The target is large ribosomal subunit protein bL21 from an Anaerolineales bacterium.

Target sequence: MKFAIVESGGKQYRAVEGTTIDVDRLAHEVGKKFDFERVLLVADGDTVSVGTPTVSVKVSATVVDHIKGPKVLSFKYRPKKRIRVRGGNRAHYTRLKIESIG

Starting antibody Fv, numbered sequentially along each chain: VH: QVQLQESGPGLVEPSGTLSLTCAVSGGSMSNDYSWTWVRQTPGTGLEWIGEILAAGFTLYNPSLKSRVTISVDKSKNQFSLKLSSVIAADTAAYYCARLAQRYAALDYWGQGTLVTVSS VL: DIQMTQSPSSLSASVGDRVSITCRASQNINDKLNWYQQKPGKAPKLLINAASTLQSGVPSRVSGSGSGTDFTLTISSLQSEDFATYYCQQGDTVPLTFGQGTKVEIK

Backbone model:
């Protein structure tokens, strides 16, 4: 099976052609096609390219959408003051379709 | 059918190094799979430690990365785990497992081995 | 890290009951959700990959559904061999993470 390991925003993702991944928000507009800047590994059966730290094999993706994760309550605790602050936060993600590997 | 078997010392002194080996039988170590270590404590559940391809590429849990090394010996059909500077919280059942890449599913597991960090 | 939250933490049921276990991811993981069964003293056993694809040898009374953040494992007619702890696991993002488990016990 052909797959790659890509890095985006300091996180690593498994990329397989025709599948989607949700990465931390990118600045690309919906519909934009681009190549990942950091590809750490490409494997195609017994043929493997291992990055030191990256490989030159291209992994192309298309921005499908920008989405928000679930709302997460947050608070800050300060032991000496016992301060409690509550707020709502939502992480922002970019959905990518993996178009091609190499 | 692929089978995995953990081995190594069950008792490790604090600040020492936990060292385990997983023997893979019933198939070769293909790069179509990753070779994975997972641990489990009664109170914290299952934790992925990291994985290695037969080609030597590794991924580690960031929470353990500074202390963990996973290596592979293709000629022996084995991969190994070293965890340095162990503490009581590292007491766990340690499993080796095969990971299928597309969905990162762990489709074959070893029986597990308990490692205790002595007080 | 993607947090996986299972519900309930435990349940009691009788042979023949229908049971459902839910798993919620803190971020969209598409269909990259795997389910495991673990019996005491044994390693986990993969039941379902890709949210709904049964592994070979898993009885058809076991099914999985969901996508995105909300997933369900269902056993339509519980049998004696189904009393175990069940875990979900996301395969989308490093580090791979597991739910805390759901213990299914004899009533």
């Amino acid at each position: 099976m052909k797959f790659a390991i890509v890095e985006s925003g300091g996180k690593q993702y498994r990329a397989v052609e025709g599948t989607t991944i949700d990465v931390d928000r990118l600045a690309h507009e919906v519909g934009k096609k681009f190549d990942f800047e950091r590809v750490l590994l490409v494997a195609d059966g017994d043929t493997v390219s291992v990055g030191t730290p990256t490989v030159s094999v291209k992994v192309s993706a298309t921005v499908v959408d920008h989405i928000k994760g679930p709302k997460v309550l947050s608070f800050k605790y300060r032991p000496k003051k016992r301060i409690r602050v509550r707020g709502g936060n939502r992480a922002h993600y970019t959905r990518l379709k993996i178009e091609s590997i190499g | 059918q692929v089978q995995l078997q953990e081995s190594g010392p069950g008792l490790v002194e604090p600040s020492g190094t936990l060292s385990l080996t997983c023997a893979v039988s019933g198939g070769s170590m293909s790069n179509d799979y990753s070779w994975t270590w997972v641990r489990q404590t009664p109170g914290t559940g299952l934790e992925w430690i990291g994985e290695i391809l037969a080609a030597g590429f590794t991924l580690y849990n960031p929470s353990l990365k500074s202390r963990v090394t996973i290596s592979v010996d293709k000629s022996k059909n084995q991969f190994s785990l070293k965890l340095s500077s162990v503490i009581a919280a590292d007491t766990a059942a340690y499993y080796c497992a095969r990971l299928a890449q597309r969905y990162a599913a762990l489709d074959y597991w070893g029986q597990g081995t308990l490692v205790t960090v002595s007080s | 890290d993607i947090q996986m939250t299972q519900s309930p933490s435990s349940l009691s049921a009788s042979v023949g009951d229908r049971v459902s276990i839910t798993c919620r991811a803190s971020q969209n993981i598409n269909d990259k959700l795997n389910w495991y069964q673990q019996k005491p003293g044994k390693a986990p056993k993969l039941l379902i990959n890709a949210a709904s694809t049964l592994q070979s040898g898993v009885p058809s009374r076991v099914s999985g559904s969901g996508s995105g953040t909300d997933f369900t494992l269902t056993i339509s007619s519980l049998q004696s061999e189904d009393f175990a702890t069940y875990y979900c696991q996301q395969g989308d993002t490093v580090p791979l993470t597991f739910g805390q488990g759901t213990k299914v016990e004899i009533k």

All structures and binding outcomes here are computed predictions, not measurements.

## VL N30S/D92L

VL Asn30 hydrogen-bonds to target Thr20, while VL Asp92 only grazes target Tyr13, Arg14, Ile21 and Asp22. Predicted binding after N30S/D92L is much stronger, and this mutant becomes the baseline.

Ser30 gives up the Thr20 bonds, but Leu92 packs against Tyr13 and Ile21 and forms a backbone hydrogen bond with Arg14. Removing a negative charge near Asp22 may help, though neither mutation is tested alone.

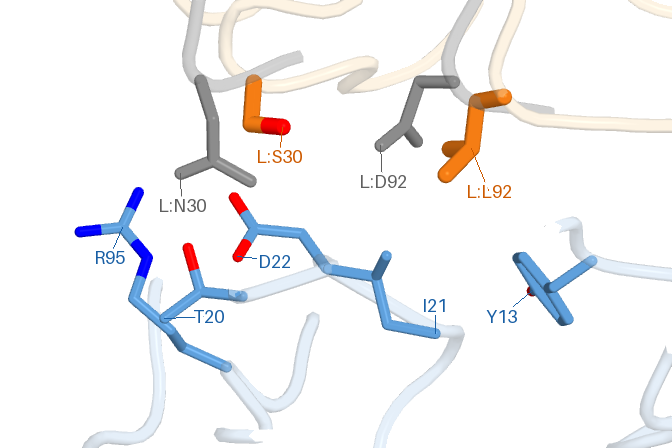
VL N30S/D92L near target Tyr13, Thr20, Ile21 and Asp22, with old side chains gray, new ones orange and target residues blue. Each close-up shows one of several predicted models, with close polar atoms joined by dashes; a bond that most other predictions lack is treated as absent in the text.

## VH R102E

VH Arg102 brushes target Met1, Val16 and Thr19. Predicted affinity for the R102E mutant goes up, making it the baseline.

Glu102 settles against Val16 and Thr19. The reversed charge may also suit a loop lying against target Arg14, although no new salt bridge appears.

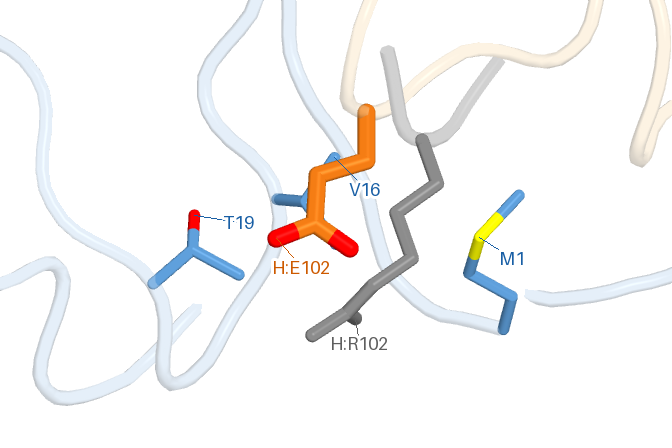
VH R102E with target Met1, Val16 and Thr19.

## VL K32Y/L96K

VL Lys32 hydrogen-bonds to the target's Thr20 backbone, and VL Leu96 skims target Arg14. Judged against the baseline, K32Y/L96K greatly diminishes predicted binding and is dropped.

No reliable bound structure emerges, so contacts cannot explain the result. Losing the Thr20 bond or placing a positive charge near Arg14 could contribute.

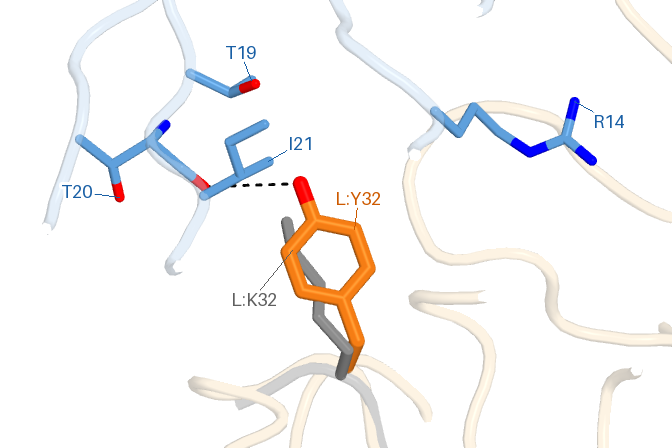
VL K32Y with target Arg14, Thr19, Thr20 and Ile21.

## VH L59F and VL S30G

VH Leu59 rests on target Ile5, while VL Ser30 lightly touches target Asp22 and Arg95. The model says L59F/S30G weakens the interface, so the baseline stays.

Phe59 reaches both Ile5 and target Leu41, but VH Phe57 loses Ile5. The larger ring may crowd its neighbor, or glycine may loosen the VL loop.

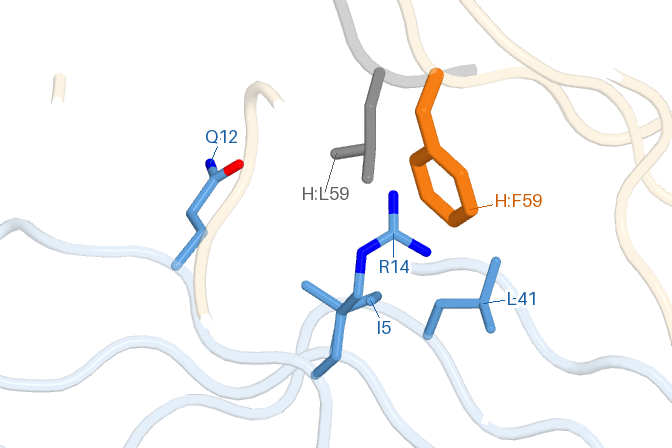
VH L59F with target Ile5 and Leu41.

## VH D32E/A104F

VH Asp32 contacts target Met1, and VH Ala104 lies against target Arg14. Computed binding after D32E/A104F is weaker, and neither mutation is kept.

Glu32 finds no stable partner. Phe104 adds target Val16, but VH Leu99 and Gln101 lose interactions with Arg14, suggesting that the extra bulk disturbs this cluster.

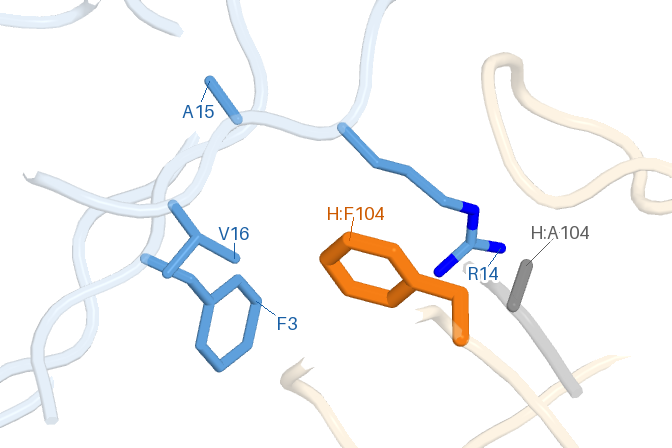
VH A104F with target Arg14 and Val16.

## VH N31V and VL L92V

VH Asn31 sits against target Val48, and VL Leu92 against target Tyr13 and Ile21. Predicted affinity for N31V/L92V falls sharply, and the pair is discarded.

Val31 adds target Asp46, while the shorter Val92 keeps Ile21 but loses Tyr13. Either that lost reach or a nonpolar group beside Asp46 could be costly.

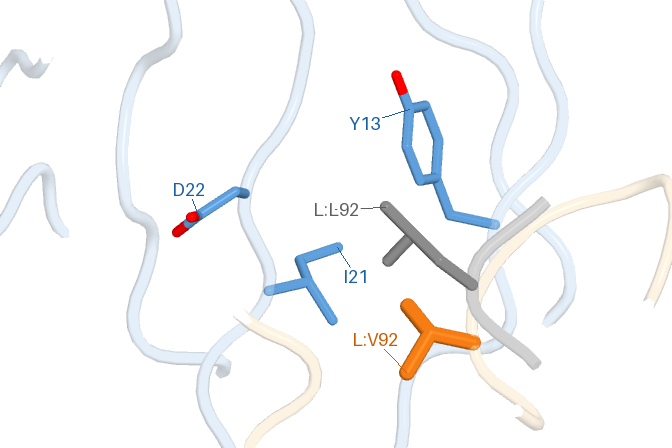
VL L92V with target Tyr13, Ile21 and Asp22.

## VH Q101M

VH Gln101 packs against target Met1 and Phe3 and hydrogen-bonds to target Arg14. Compared with the baseline, Q101M brings essentially no change in predicted binding and is not adopted.

Met101 contacts target Phe3, Arg14 and Val16. Nonpolar packing plausibly makes up for the missing hydrogen bond.

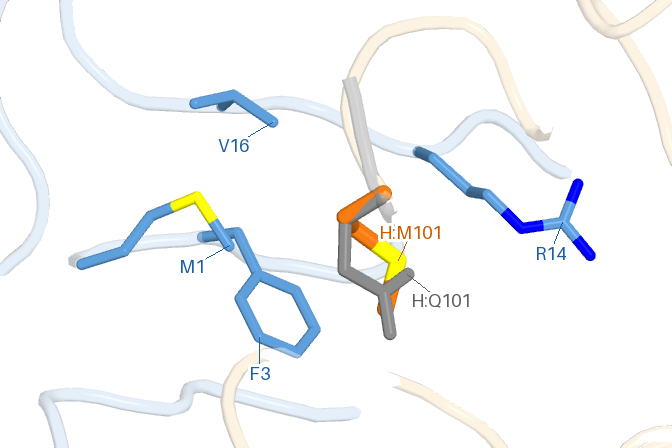
VH Q101M with target Met1, Phe3, Arg14 and Val16.

## VH L53I and VL G91S

VH Leu53 touches target Phe3 and Leu41, while VL Gly91 grazes target Arg14. In the model, L53I/G91S leaves the interface about as strong, and the baseline stands.

Ile53 keeps only Leu41, and Ser91 makes no lasting contact. Isoleucine probably preserves enough of leucine's hydrophobic character.

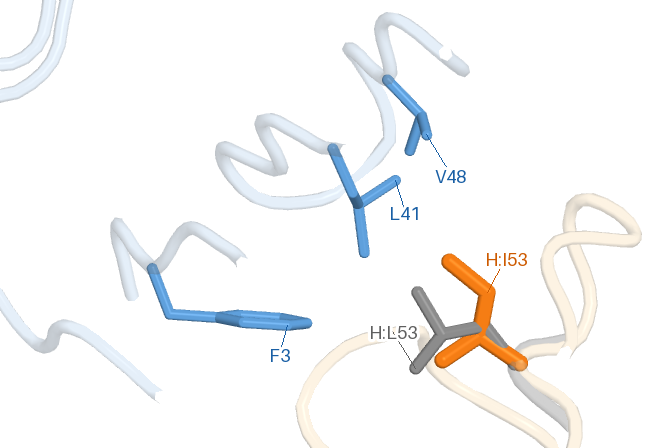
VH L53I with target Phe3, Leu41 and Val48.

## VH L53I/F57L

VH Leu53 contacts target Phe3 and Leu41, and VH Phe57 covers target Ile5, Leu41 and Val50. Predicted binding after L53I/F57L is much weaker, so both are dropped.

Both new residues reach target Val48, but Ile53 loses Leu41 and Leu57 loses Ile5. Since the previous mutant tolerates L53I, the likelier cause is losing the broad aromatic ring over this hydrophobic patch.

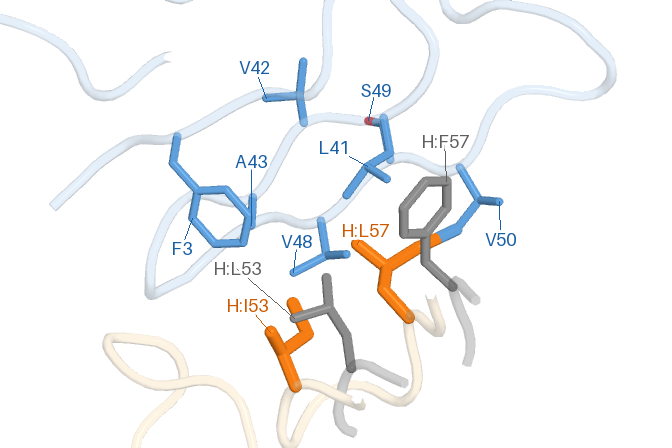
VH L53I/F57L with target Phe3, Leu41, Val48 and Val50.

## VH A55S

VH Ala55 rests against target Val48. Predicted affinity for the A55S mutant goes down, and alanine stays.

Ser55 still touches Val48, but a hydroxyl probably suits that nonpolar surface less well. VH Phe57 also loses target Ile5.

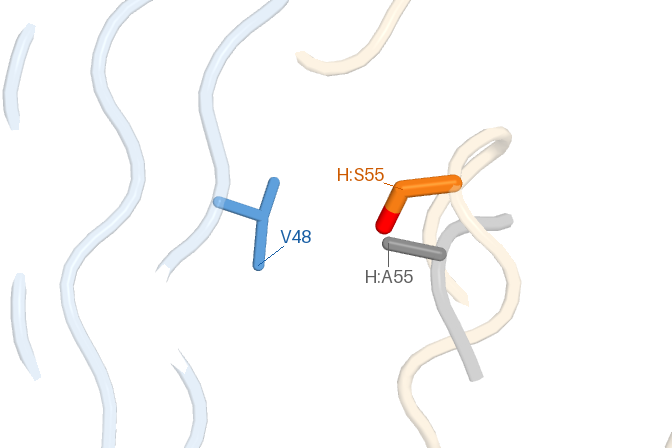
VH A55S with target Val48.

## VL Q27Y/S30D

VL Gln27 hydrogen-bonds to target Lys11 and leans on target Tyr93, while VL Ser30 brushes target Asp22 and Arg95. Against the baseline, Q27Y/S30D diminishes predicted binding and is set aside.

Tyr27 gains hydrogen bonds to target Tyr13 and Asp24, and Asp30 forms a salt bridge with Arg95. However, Asp30 also sits near Asp22. That repulsion, along with lost VH contacts, may outweigh the gains.

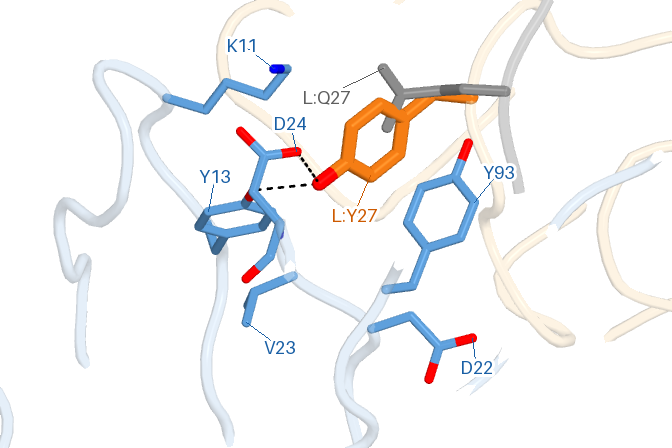
VL Q27Y with target Lys11, Tyr13, Asp24 and Tyr93.

## VH N31P

VH Asn31 contacts target Val48. The model says N31P greatly weakens the interface, so asparagine remains.

Pro31 keeps Val48 and adds target Asp46, while VH Asp32 loses target Met1. Like the earlier valine, proline removes a polar amide and restricts the backbone, which may suit this loop poorly.

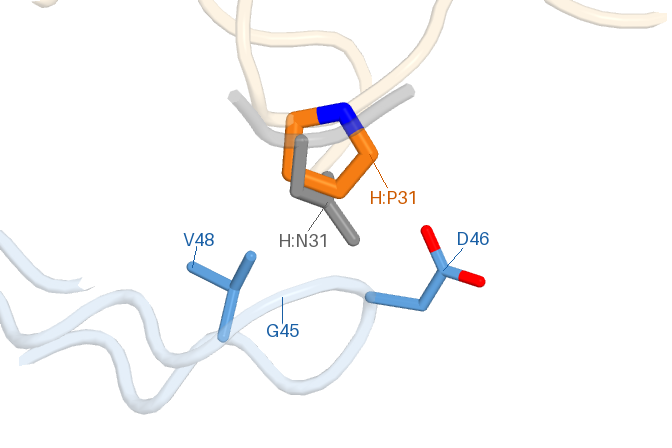
VH N31P with target Gly45, Asp46 and Val48.

## VH A105D and VL P95M

Neither VH Ala105 nor VL Pro95 touches the target consistently. Predicted binding after A105D/P95M is stronger, and both mutations join the baseline.

The new residues make no stable contact either, but VL Val94 gains packing against target Ile5 and Tyr13 and a backbone hydrogen bond to target Arg14. Replacing the adjacent proline may let Val94 settle in, though the two mutations cannot be separated.

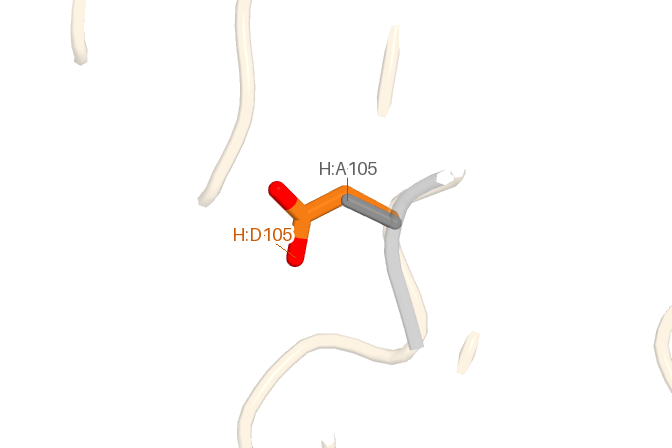
VH A105D, with no target residue close enough to draw.

## VL K32F/L92F

VL Lys32 bonds to the target's Thr20 backbone, and VL Leu92 rests on target Tyr13. Predicted affinity for K32F/L92F drops steeply, and the baseline holds.

Phe32 only skims Thr20, and Phe92 trades Tyr13 for target Ile21 and Asp22. Both mutants that replace Lys32 fare badly, suggesting its hydrogen bond matters, although each carries another mutation.

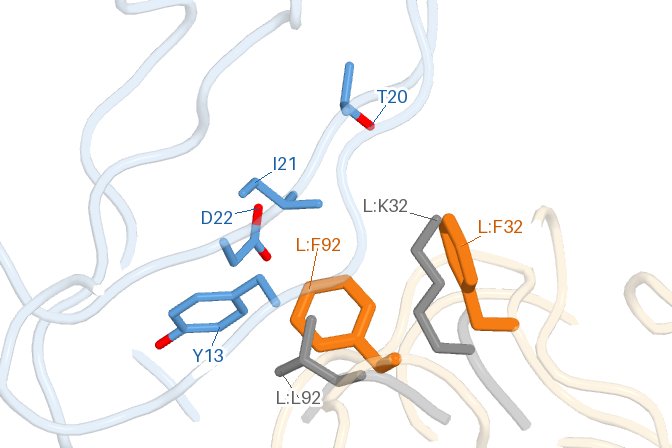
VL K32F/L92F with target Tyr13, Thr20, Ile21 and Asp22.

## VH Q101L and VL L92R

VH Gln101 contacts target Met1, Phe3 and Arg14, while VL Leu92 touches target Tyr13. Judged against the baseline, Q101L/L92R leaves predicted binding about the same and is not carried forward.

Leu101 keeps Met1 and Phe3. Arg92 bonds to the target's Asp22 backbone and forms a salt bridge with its Asp24, gains perhaps offset by losing Tyr13 and approaching positively charged target Lys11.

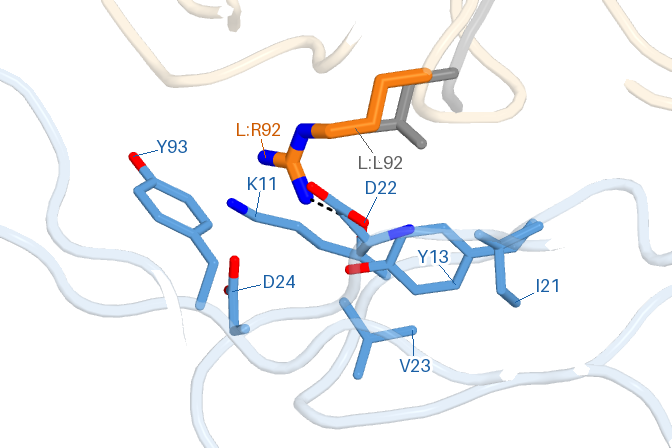
VL L92R with target Lys11, Asp22, Asp24 and Tyr93.

## What the predictions favor

The best design combines VH R102E/A105D with VL N30S/D92L/P95M and is predicted to bind much more strongly than the starting antibody.

Final sequence: VH: QVQLQESGPGLVEPSGTLSLTCAVSGGSMSNDYSWTWVRQTPGTGLEWIGEILAAGFTLYNPSLKSRVTISVDKSKNQFSLKLSSVIAADTAAYYCARLAQEYADLDYWGQGTLVTVSS VL: DIQMTQSPSSLSASVGDRVSITCRASQNISDKLNWYQQKPGKAPKLLINAASTLQSGVPSRVSGSGSGTDFTLTISSLQSEDFATYYCQQGLTVMLTFGQGTKVEIK

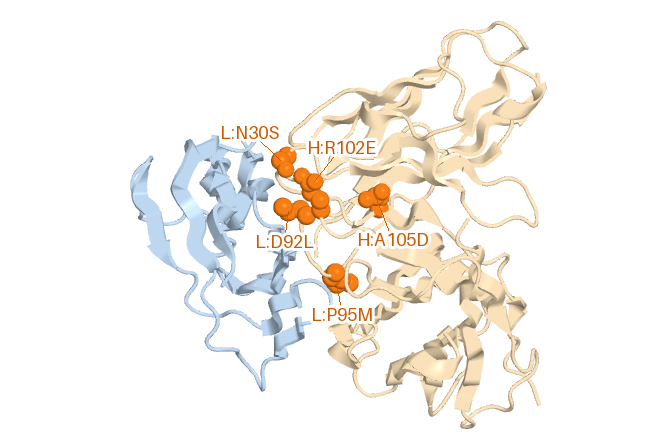
The final complex, with the target pale blue, the binder pale orange and mutated side chains as orange spheres.

The predictions favor nonpolar cover for target Phe3, Ile5, Leu41, Val48 and Val50, supplied by VH Leu53, a small Ala55, an aromatic Phe57 and Leu59. Target Arg14 takes a salt bridge from VH Glu51 and packing from VH Leu99 and Ala104. VH position 102 prefers glutamate to arginine, while 101 tolerates a nonpolar side chain.

In VL, the favored arrangement has Lys32 bonding to target Thr20 and Val94 lying along target Gln12 to Arg14. Position 92 carries leucine against target Tyr13, though arginine appears tolerable.

The predictions disfavor proline at VH 31 and serine at VH 55. With less certainty, since these come in pairs, they also argue against shrinking VH Phe57, adding rings at VH 59, VH 104 or VL 32, and placing acidic side chains near target Asp22.